# Side-chain edits in a minibinder against a Clostridioides amidase

The starting design is a 68-residue helical minibinder with no reliably predicted placement on its target, an N-acetylmuramoyl-L-alanine amidase from Clostridioides.

Target sequence, possibly a single domain of the enzyme: MKICITVGHSILKSGACTSANGVVNEYQYNKSLAPVLADTFRKEGHKADVIICPEKQFKTKSEEKSYKIPKVNSGGYDLLIELHLNSSGVGAFGTEVFYYSEKGKEYAQRVVDKLSKPFIRKKGDKEVGNRGVKLDKSLYILNSSKPTAILIESFFCDNKEDYEKAKKLGHEGIAKLIVEGVLNKNINNEGVKQMYKHTIIYDGEVDKLPATVVG

Starting design: NRLAGMPPREQLLILAREYDAARRAEPADEDGEDRALVEMQALLAAEGSMPLKRIFNRFMKRVDREER

Computed backbone of the complex, before any changes:
């Protein structure tokens, strides 16, 4: 597949950030996540591009749409993923994914089921935190894009527990869950492979084990 | 401060209304839109409360839902 990853919002010419800001800034979090997500798709044999609005160049928020939509629509992408974080002001938590098309709904459902898992809490006998999929034809990134598109609200940027859970996973863990949802498969634990590549070989057995296999 | 003397919540709602009016103008009032956003962020920095941040965040998410 050829994946387009867009980061929601921007930093305007004035220095104003157009994103939600809670215990973590929505734009800043997703700006650092997006390249990790792209690399995770590439390691699974897919093509991925990241589109981030240029910082301190737009006078108004409306230029975000005018910048992203033409690039998305001309890139020949199979799937568009826009990254967001949610906010509520009342302690809401968990994951939701917006879609436009029936094909988008299939991607959105698999992503929300995978990505919500770290954010689940128990309230009595129920598990809460999978907020499900939402049809939303009013969001410009969904209604004006040619590729199948989803918008991911990964967790609530104004919920401290959500952010702590996201930090424990790191960007690699969040990206893994998104990619597993999109591709509908478990992927190799890159963290385990990276840890294995960093494993020190005792007793001079390095010649028996290629470095890439040990790492 | 042209809104001095008002509660911070009322100041934020006035600025959000000014932002919305500026971006909907024909032709768009780009300077007015930017001023309103900068003033909202200055208010949030000065007051720092979670209720104000919540109002701002909800407003900005609604802006994304509206086609321009």
């Amino acid at each position: 597949m050829k994946i387009c990853i867009t980061v929601g919002h921007s930093i305007l010419k004035s220095g104003a950030c157009t994103s939600a800001n809670g215990v973590v800034n929505e734009y800043q979090y997703n700006k650092s996540l997006a390249p990790v997500l792209a690399d995770t798709f590439r390691k699974e044999g897919h093509k991925a591009d990241v589109i981030i609005c240029p910082e301190k160049q737009f006078k108004t928020k409306s230029e975000e749409k005018s910048y992203k939509i033409p690039k998305v629509n001309s890139g020949g992408y199979d799937l568009l993923i826009e990254l967001h974080l949610n906010s509520s002001g009342v302690g809401a938590f968990g994951t939701e994914v917006f879609y436009y098309s029936e094909k988008g709904k299939e991607y959105a459902q698999r992503v929300v089921d995978k990505l919500s898992k770290p954010f689940i809490r128990k309230k009595g006998d129920k598990e809460v935190g999978n907020r499900g999929v939402k049809l939303d034809k009013s969001l410009y990134i969904l209604n004006s894009s040619k590729p199948t598109a989803i918008l991911i609200e990964s967790f609530f940027c104004d919920n401290k527990e959500d952010y702590e859970k996201a930090k424990k996973l790191g960007h690699e863990g969040i990206a893994k869950l998104i990619v597993e949802g999109v591709l509908n498969k478990n992927i190799n634990n890159e963290g385990v492979k990276q840890m294995y590549k960093h494993t020190i070989i005792y007793d001079g057995e390095v010649d028996k084990l290629p470095a890439t296999v040990v790492g | 401060n042209r809104l001095a003397g008002m509660p911070p919540r009322e100041q934020l709602l006035i600025l959000a209304r000014e932002y919305d009016a500026a971006r909907r103008a024909e032709p768009a009032d780009e300077d007015g839109e930017d001023r309103a956003l900068v003033e909202m962020q200055a208010l949030l920095a000065a007051e720092g409360s979670m209720p104000l941040k919540r109002i701002f965040n909800r407003f900005m998410k609604r802006v994304d839902r509206e086609e321009r």

All structures and outcomes here come from computation, and none has been measured. Each variant is made from, and compared with, the incumbent, meaning the best design so far.

## 1. D34H and Q41F

By the model's reckoning, the D34H/Q41F variant is a weaker binder than the incumbent. Binder helix 2 loses an acid and trades an amide for an aromatic ring. Neither design is placed reliably, so contacts cannot explain the decline, and both edits are dropped.

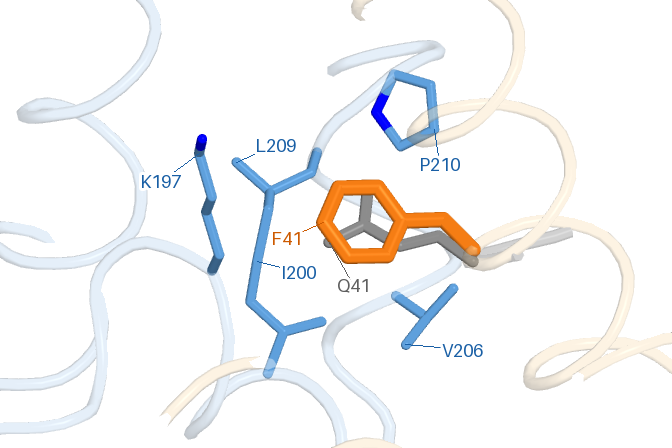
Q41F near target K197, I200, V206, L209 and P210, with the old binder laid onto the new pose (old side chain gray, new orange, target residues blue). The close-ups each come from a single predicted structure, whose polar contacts are dashed; the text follows the consensus of the predictions, so the two can differ.

## 2. M60R

The M60R variant shows poorer predicted binding. A positive charge replaces a flexible hydrophobic side chain in binder helix 3. Placement remains uncertain, leaving the cause open, and methionine stays.

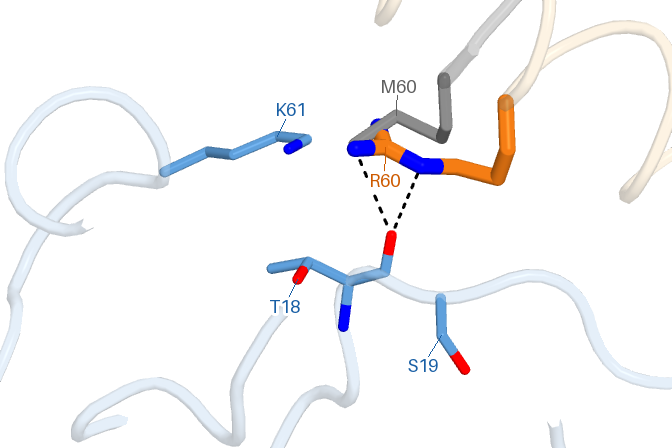
M60R with target T18, S19 and K61.

## 3. N57E

With N57E applied, binding is expected to be reduced. A neutral amide in binder helix 3 becomes a longer, acidic side chain. There is no dependable interface to interpret, and the edit is discarded.

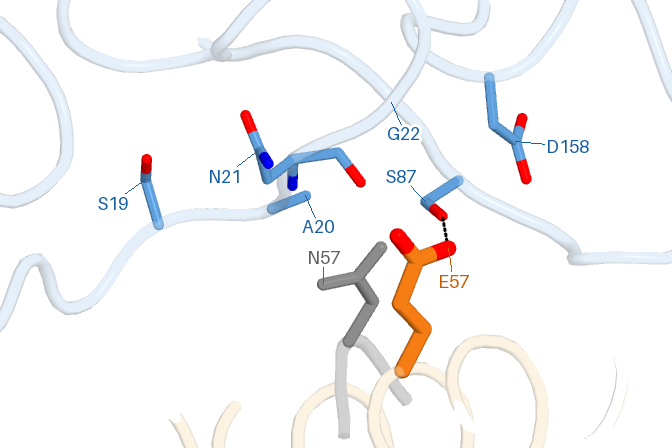
N57E with target S19, A20, N21, G22, S87 and D158.

## 4. L37W and N57L

Predicted affinity for the L37W/N57L variant goes down. The binder gains bulk in helix 2 and loses a hydrogen-bonding group in helix 3, without settling on the target. The two effects cannot be separated, and neither edit is kept.

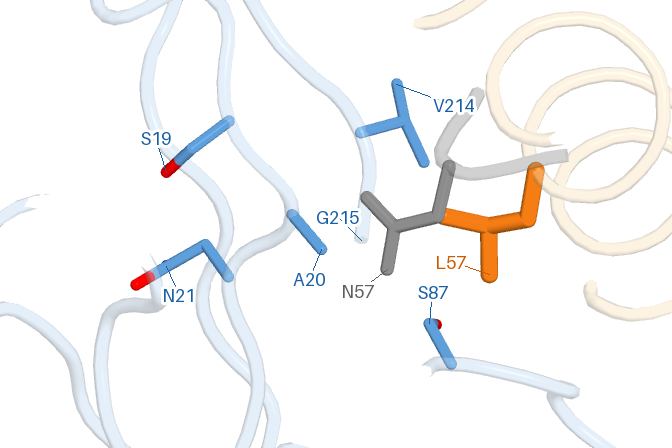
N57L with target S19, A20, N21, S87, V214 and G215.

## 5. D34Y and R54T

The model rates the D34Y/R54T variant a weaker binder than the incumbent. Neutral hydroxyl-bearing residues replace an acid in binder helix 2 and a base in helix 3. The pose is too uncertain to suggest a cause, and the starting design stands.

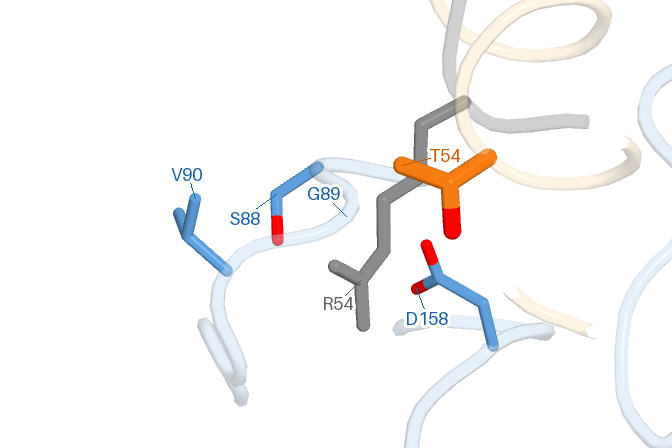
R54T with target S88, G89, V90 and D158.

## 6. D64G

The D64G variant shows poorer computed binding and is set aside. Glycine removes a carboxylate and tends to loosen helices. Either might matter in binder helix 3, but no trustworthy contacts are available to decide.

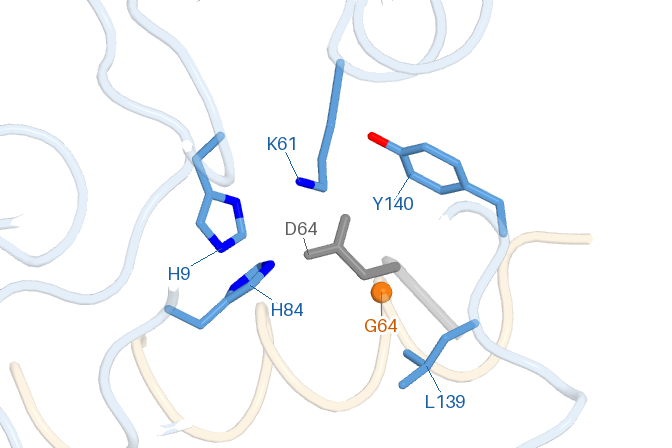
D64G with target H9, K61, H84, L139 and Y140.

## 7. E30D and R58K

With E30D and R58K applied, predicted binding is roughly maintained. These edits, in binder helices 2 and 3 respectively, shorten side chains while preserving charge. Placement is still unresolved, and the incumbent is retained.

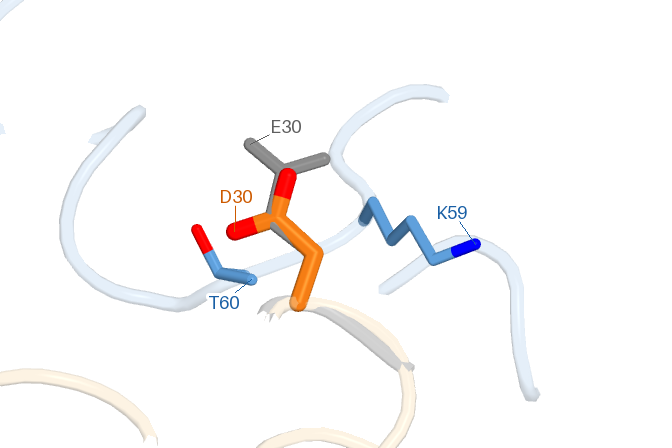
E30D with target K59 and T60.

## 8. M50N

Predicted affinity for the M50N variant stays about the same. A small polar amide replaces methionine in binder helix 3. With neither design convincingly docked, this says little about what the position needs at an interface. The edit is not adopted.

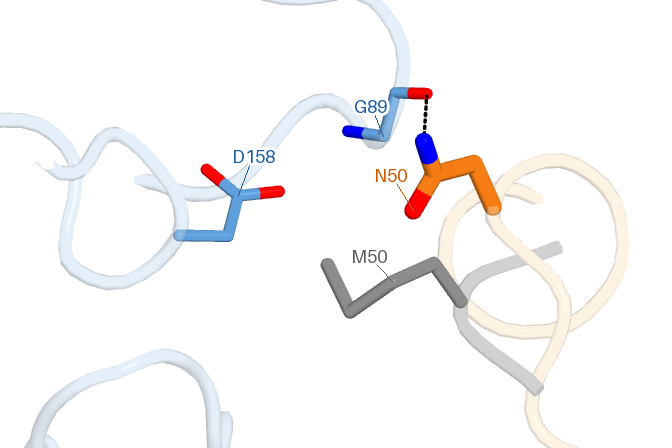
M50N with target G89 and D158.

## 9. Q41N and R54H

By the model's reckoning, the Q41N/R54H variant is a stronger binder than the incumbent. A well-defined pose now emerges. In helix 2, binder N41 rests against target A16 and hydrogen-bonds to the backbone of target C17. In helix 3, binder H54 lies against target G89.

Both new side chains are shorter than their predecessors, which may let the helices approach these target loops more closely. Neither edit can be credited alone, and both are carried forward.

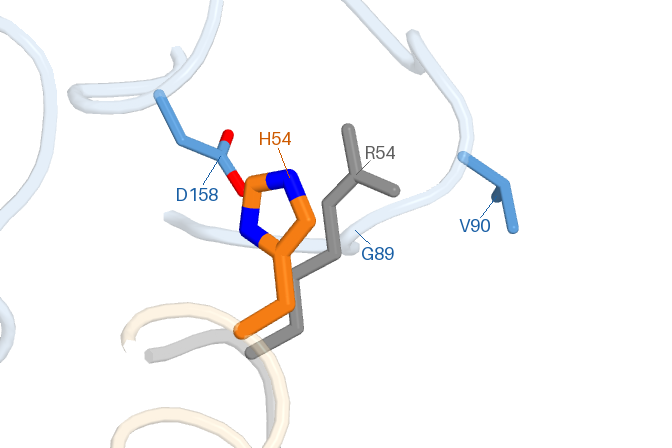
R54H with target G89, V90 and D158.

## 10. M50F

The M50F variant shows far better predicted binding. Binder M50, in helix 3, contacts target G22 and D158. Phenylalanine keeps both and also reaches target V23 and G89. A flat, rigid ring plausibly suits this patch, where glycines leave the backbone accessible and valine offers a nonpolar surface.

The polar contacts also rearrange. Binder H54 and N57 gain hydrogen bonds to target S87, and binder K61 forms a salt bridge with target E153. Hydrogen bonds are lost from binder K53 to the target G22 backbone, binder N57 to the target N21 backbone, and binder K61 to target N86. Part of the benefit may therefore come from reseating the helix. F50 joins the incumbent.

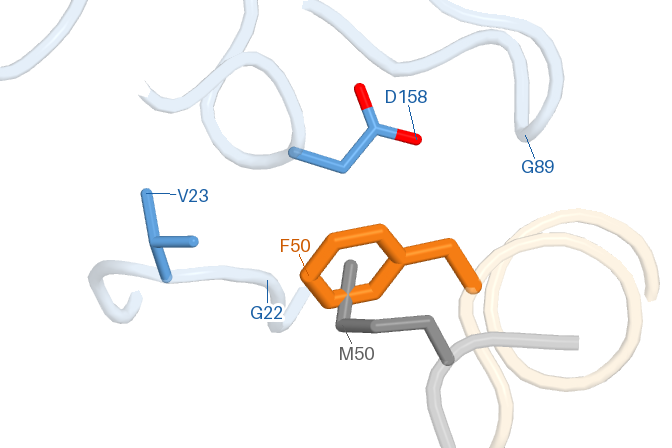
M50F with target G22, V23, G89 and D158.

## 11. D64V

With D64V applied, modelled binding is greatly reduced. Binder D64, in helix 3, forms a salt bridge with target K61 and sits against target Y140, with which it shares a backbone-to-backbone hydrogen bond. Valine only grazes target H9, K61 and L139. The lost interactions apparently outweigh any relief of repulsion from nearby target E64.

Elsewhere, binder F50 leaves target D158, and binder H54 loses a hydrogen bond to target S87 and its packing against S88. Binder N57 and K61 regain their earlier bonds to target N21 and N86. Aspartate is retained.

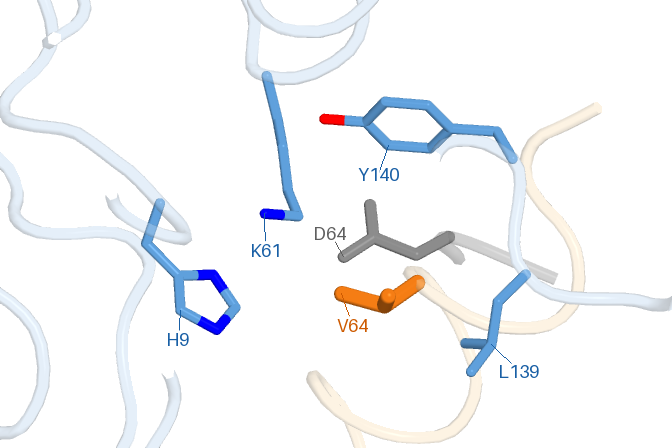
D64V with target H9, K61, L139 and Y140.

## 12. A45K

Predicted affinity for the A45K variant goes down sharply. Neither residue at this position in binder helix 2 touches the target consistently, so contacts do not explain the loss. A long, charged side chain may disturb the binder's own packing. Alanine stays.

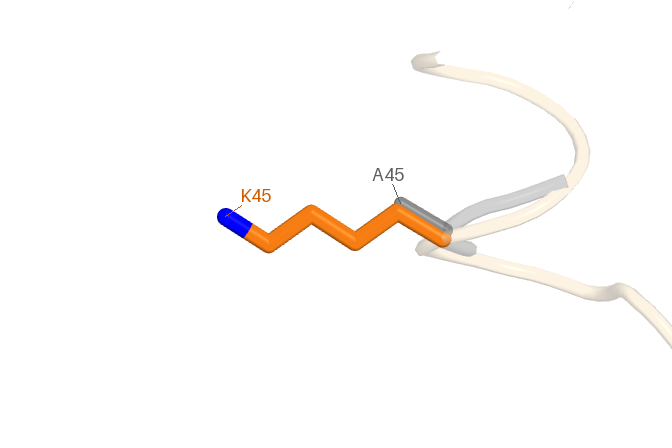
A45K, with no target residue close enough to be drawn.

## 13. E67G

The model rates the E67G variant a stronger binder than the incumbent. Binder E67, in the C-terminal loop, has no persistent target contact, and glycine merely brushes target K65. So faint a contact hardly explains the gain, which might instead reflect a more flexible tail or the removal of a charge. G67 is carried forward.

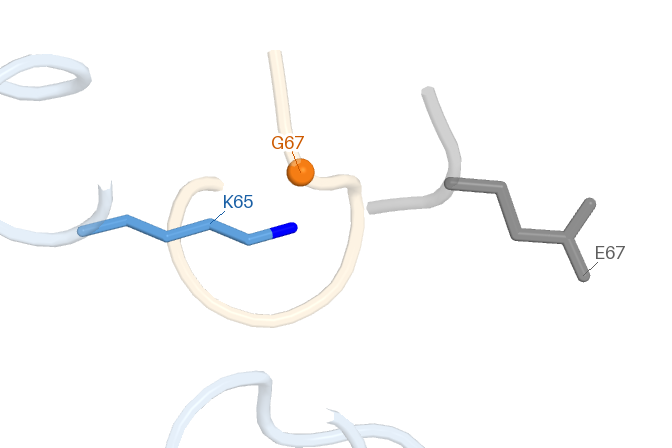
E67G near target K65, with the old binder laid onto the new pose.

## 14. K53Y and H54T

The K53Y/H54T variant shows far poorer computed binding. In helix 3, binder K53 only skims target N21, whereas tyrosine lies against both N21 and G22. Binder H54 covers target S87, S88 and G89 and hydrogen-bonds to the side chain and backbone of S87. Threonine engages only target G89, through packing and a backbone hydrogen bond.

Losing histidine's broader hold on this loop is a plausible cause, although the tyrosine could also be responsible. Both edits are dropped.

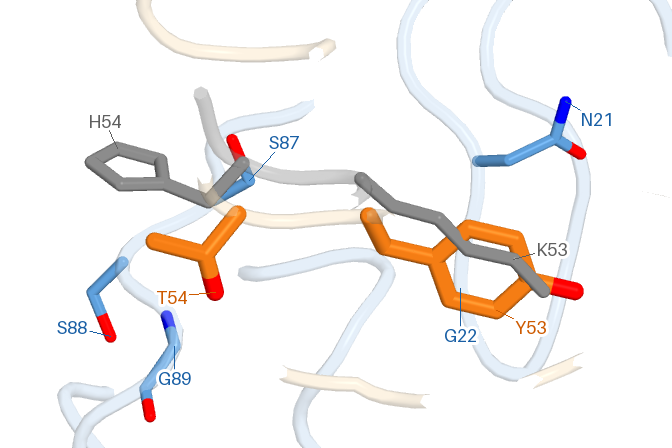
K53Y and H54T with target N21, G22, S87, S88 and G89.

## 15. F56N

With F56N applied, binding is predicted to be severely reduced. Binder F56, in helix 3, makes only glancing contact with target C17, T18 and S19, yet the asparagine variant can no longer be placed reliably. Such light contacts seem insufficient to explain this, and the ring may instead support the binder's hydrophobic core. Phenylalanine is kept.

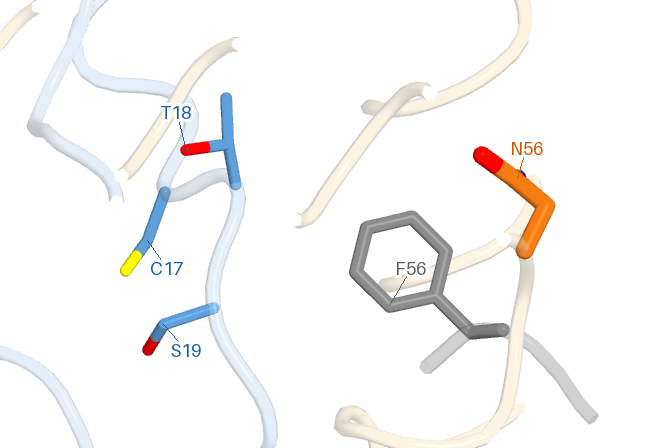
F56N near target C17, T18 and S19, with the variant laid onto the earlier design's pose.

## 16. D64Y

Predicted affinity for the D64Y variant falls steeply. The binder's tyrosine nestles among target H9, H84, L139, Y140 and L151 and hydrogen-bonds to target E82. It gives up aspartate's salt bridge with target K61 and the backbone bond with target Y140.

Along helix 3, binder P51 leaves target G89, and binder H54 trades its hydrogen bonds to target S87 for one to the G89 backbone. Binder N57 gains contact with target S87 and a bond to the target N21 backbone. Glycine, valine and tyrosine all fare worse than aspartate, suggesting that a short acid matters more here than added packing. D64 stays.

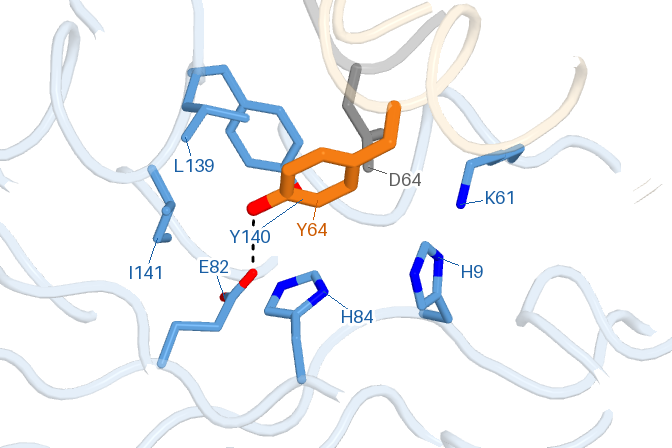
D64Y with target H9, K61, E82, H84, L139 and Y140.

## 17. F56Y

By the model's reckoning, the F56Y variant is a much weaker binder than the incumbent. Where binder F56 only grazes the target, tyrosine hydrogen-bonds to the backbone of target C17. Binder P51, H54 and N57 change contacts as they do with D64Y, including the loss of the H54 hydrogen bonds to target S87.

Accommodating the hydroxyl may shift helix 3 unfavorably. Together with F56N, this suggests that the position needs a nonpolar side chain. The incumbent is unchanged.

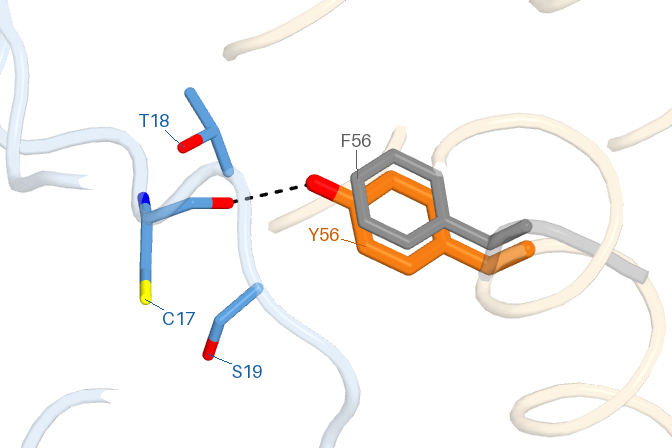
F56Y with target C17, T18 and S19.

## 18. F56N and R65K

The F56N/R65K variant shows far poorer predicted binding. In the incumbent's helix 3, R65 forms a salt bridge with target D136, hydrogen-bonds to target S138 and lies along S138 and L139, while binder F56 touches the target lightly. The variant has no dependable pose. F56N alone already has that effect, so the contribution of R65K is unknown. Neither edit is kept.

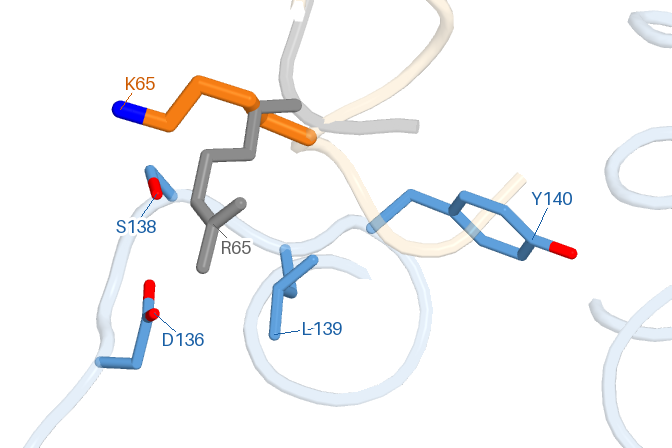
R65K near target D136, S138, L139 and Y140, with the variant laid onto the earlier design's pose.

## The resulting design

The best design carries Q41N, M50F, R54H and E67G. It has a confidently modelled interface and is predicted to bind far better than the starting design.

Final sequence: NRLAGMPPREQLLILAREYDAARRAEPADEDGEDRALVEMNALLAAEGSFPLKHIFNRFMKRVDREGR

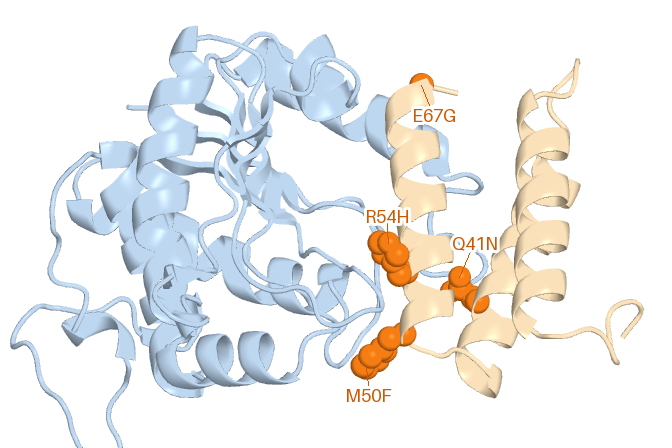
The whole final complex, with the target pale blue, the binder pale orange and side chains that differ from the start as orange spheres.

## What this target wants from a binder

The predictions favor a binder whose helices 2 and 3 lie against a surface made mostly of target loops. On helix 2, binder E30 and E33 contact the target K59–T60 segment, and binder D31 pairs with target K59. Binder D34 hydrogen-bonds to target S14, nonpolar binder L37 covers target L12 and A16, and the short amide of binder N41 reaches the target C17 backbone.

On helix 3, single edits support an aromatic ring at binder position 50, against target G22, V23 and D158, and aspartate at 64, beside target K61 and Y140. The modelled contacts also favor hydrogen-bonding partners for target S87 at binder H54 and N57, although H54, like N41, is never tested alone. Hydrophobic binder M60 and V63 lie against target K61, while basic binder K61 and R65 pair with target E153 and D136, respectively.

Away from the main contacts, the predictions prefer alanine at binder position 45, phenylalanine at 56 and glycine at 67. They disfavor lysine at 45, polar groups at 56, removal of the acid at 64, and new contacts that come at the expense of the hydrogen bonds between binder H54 and target S87.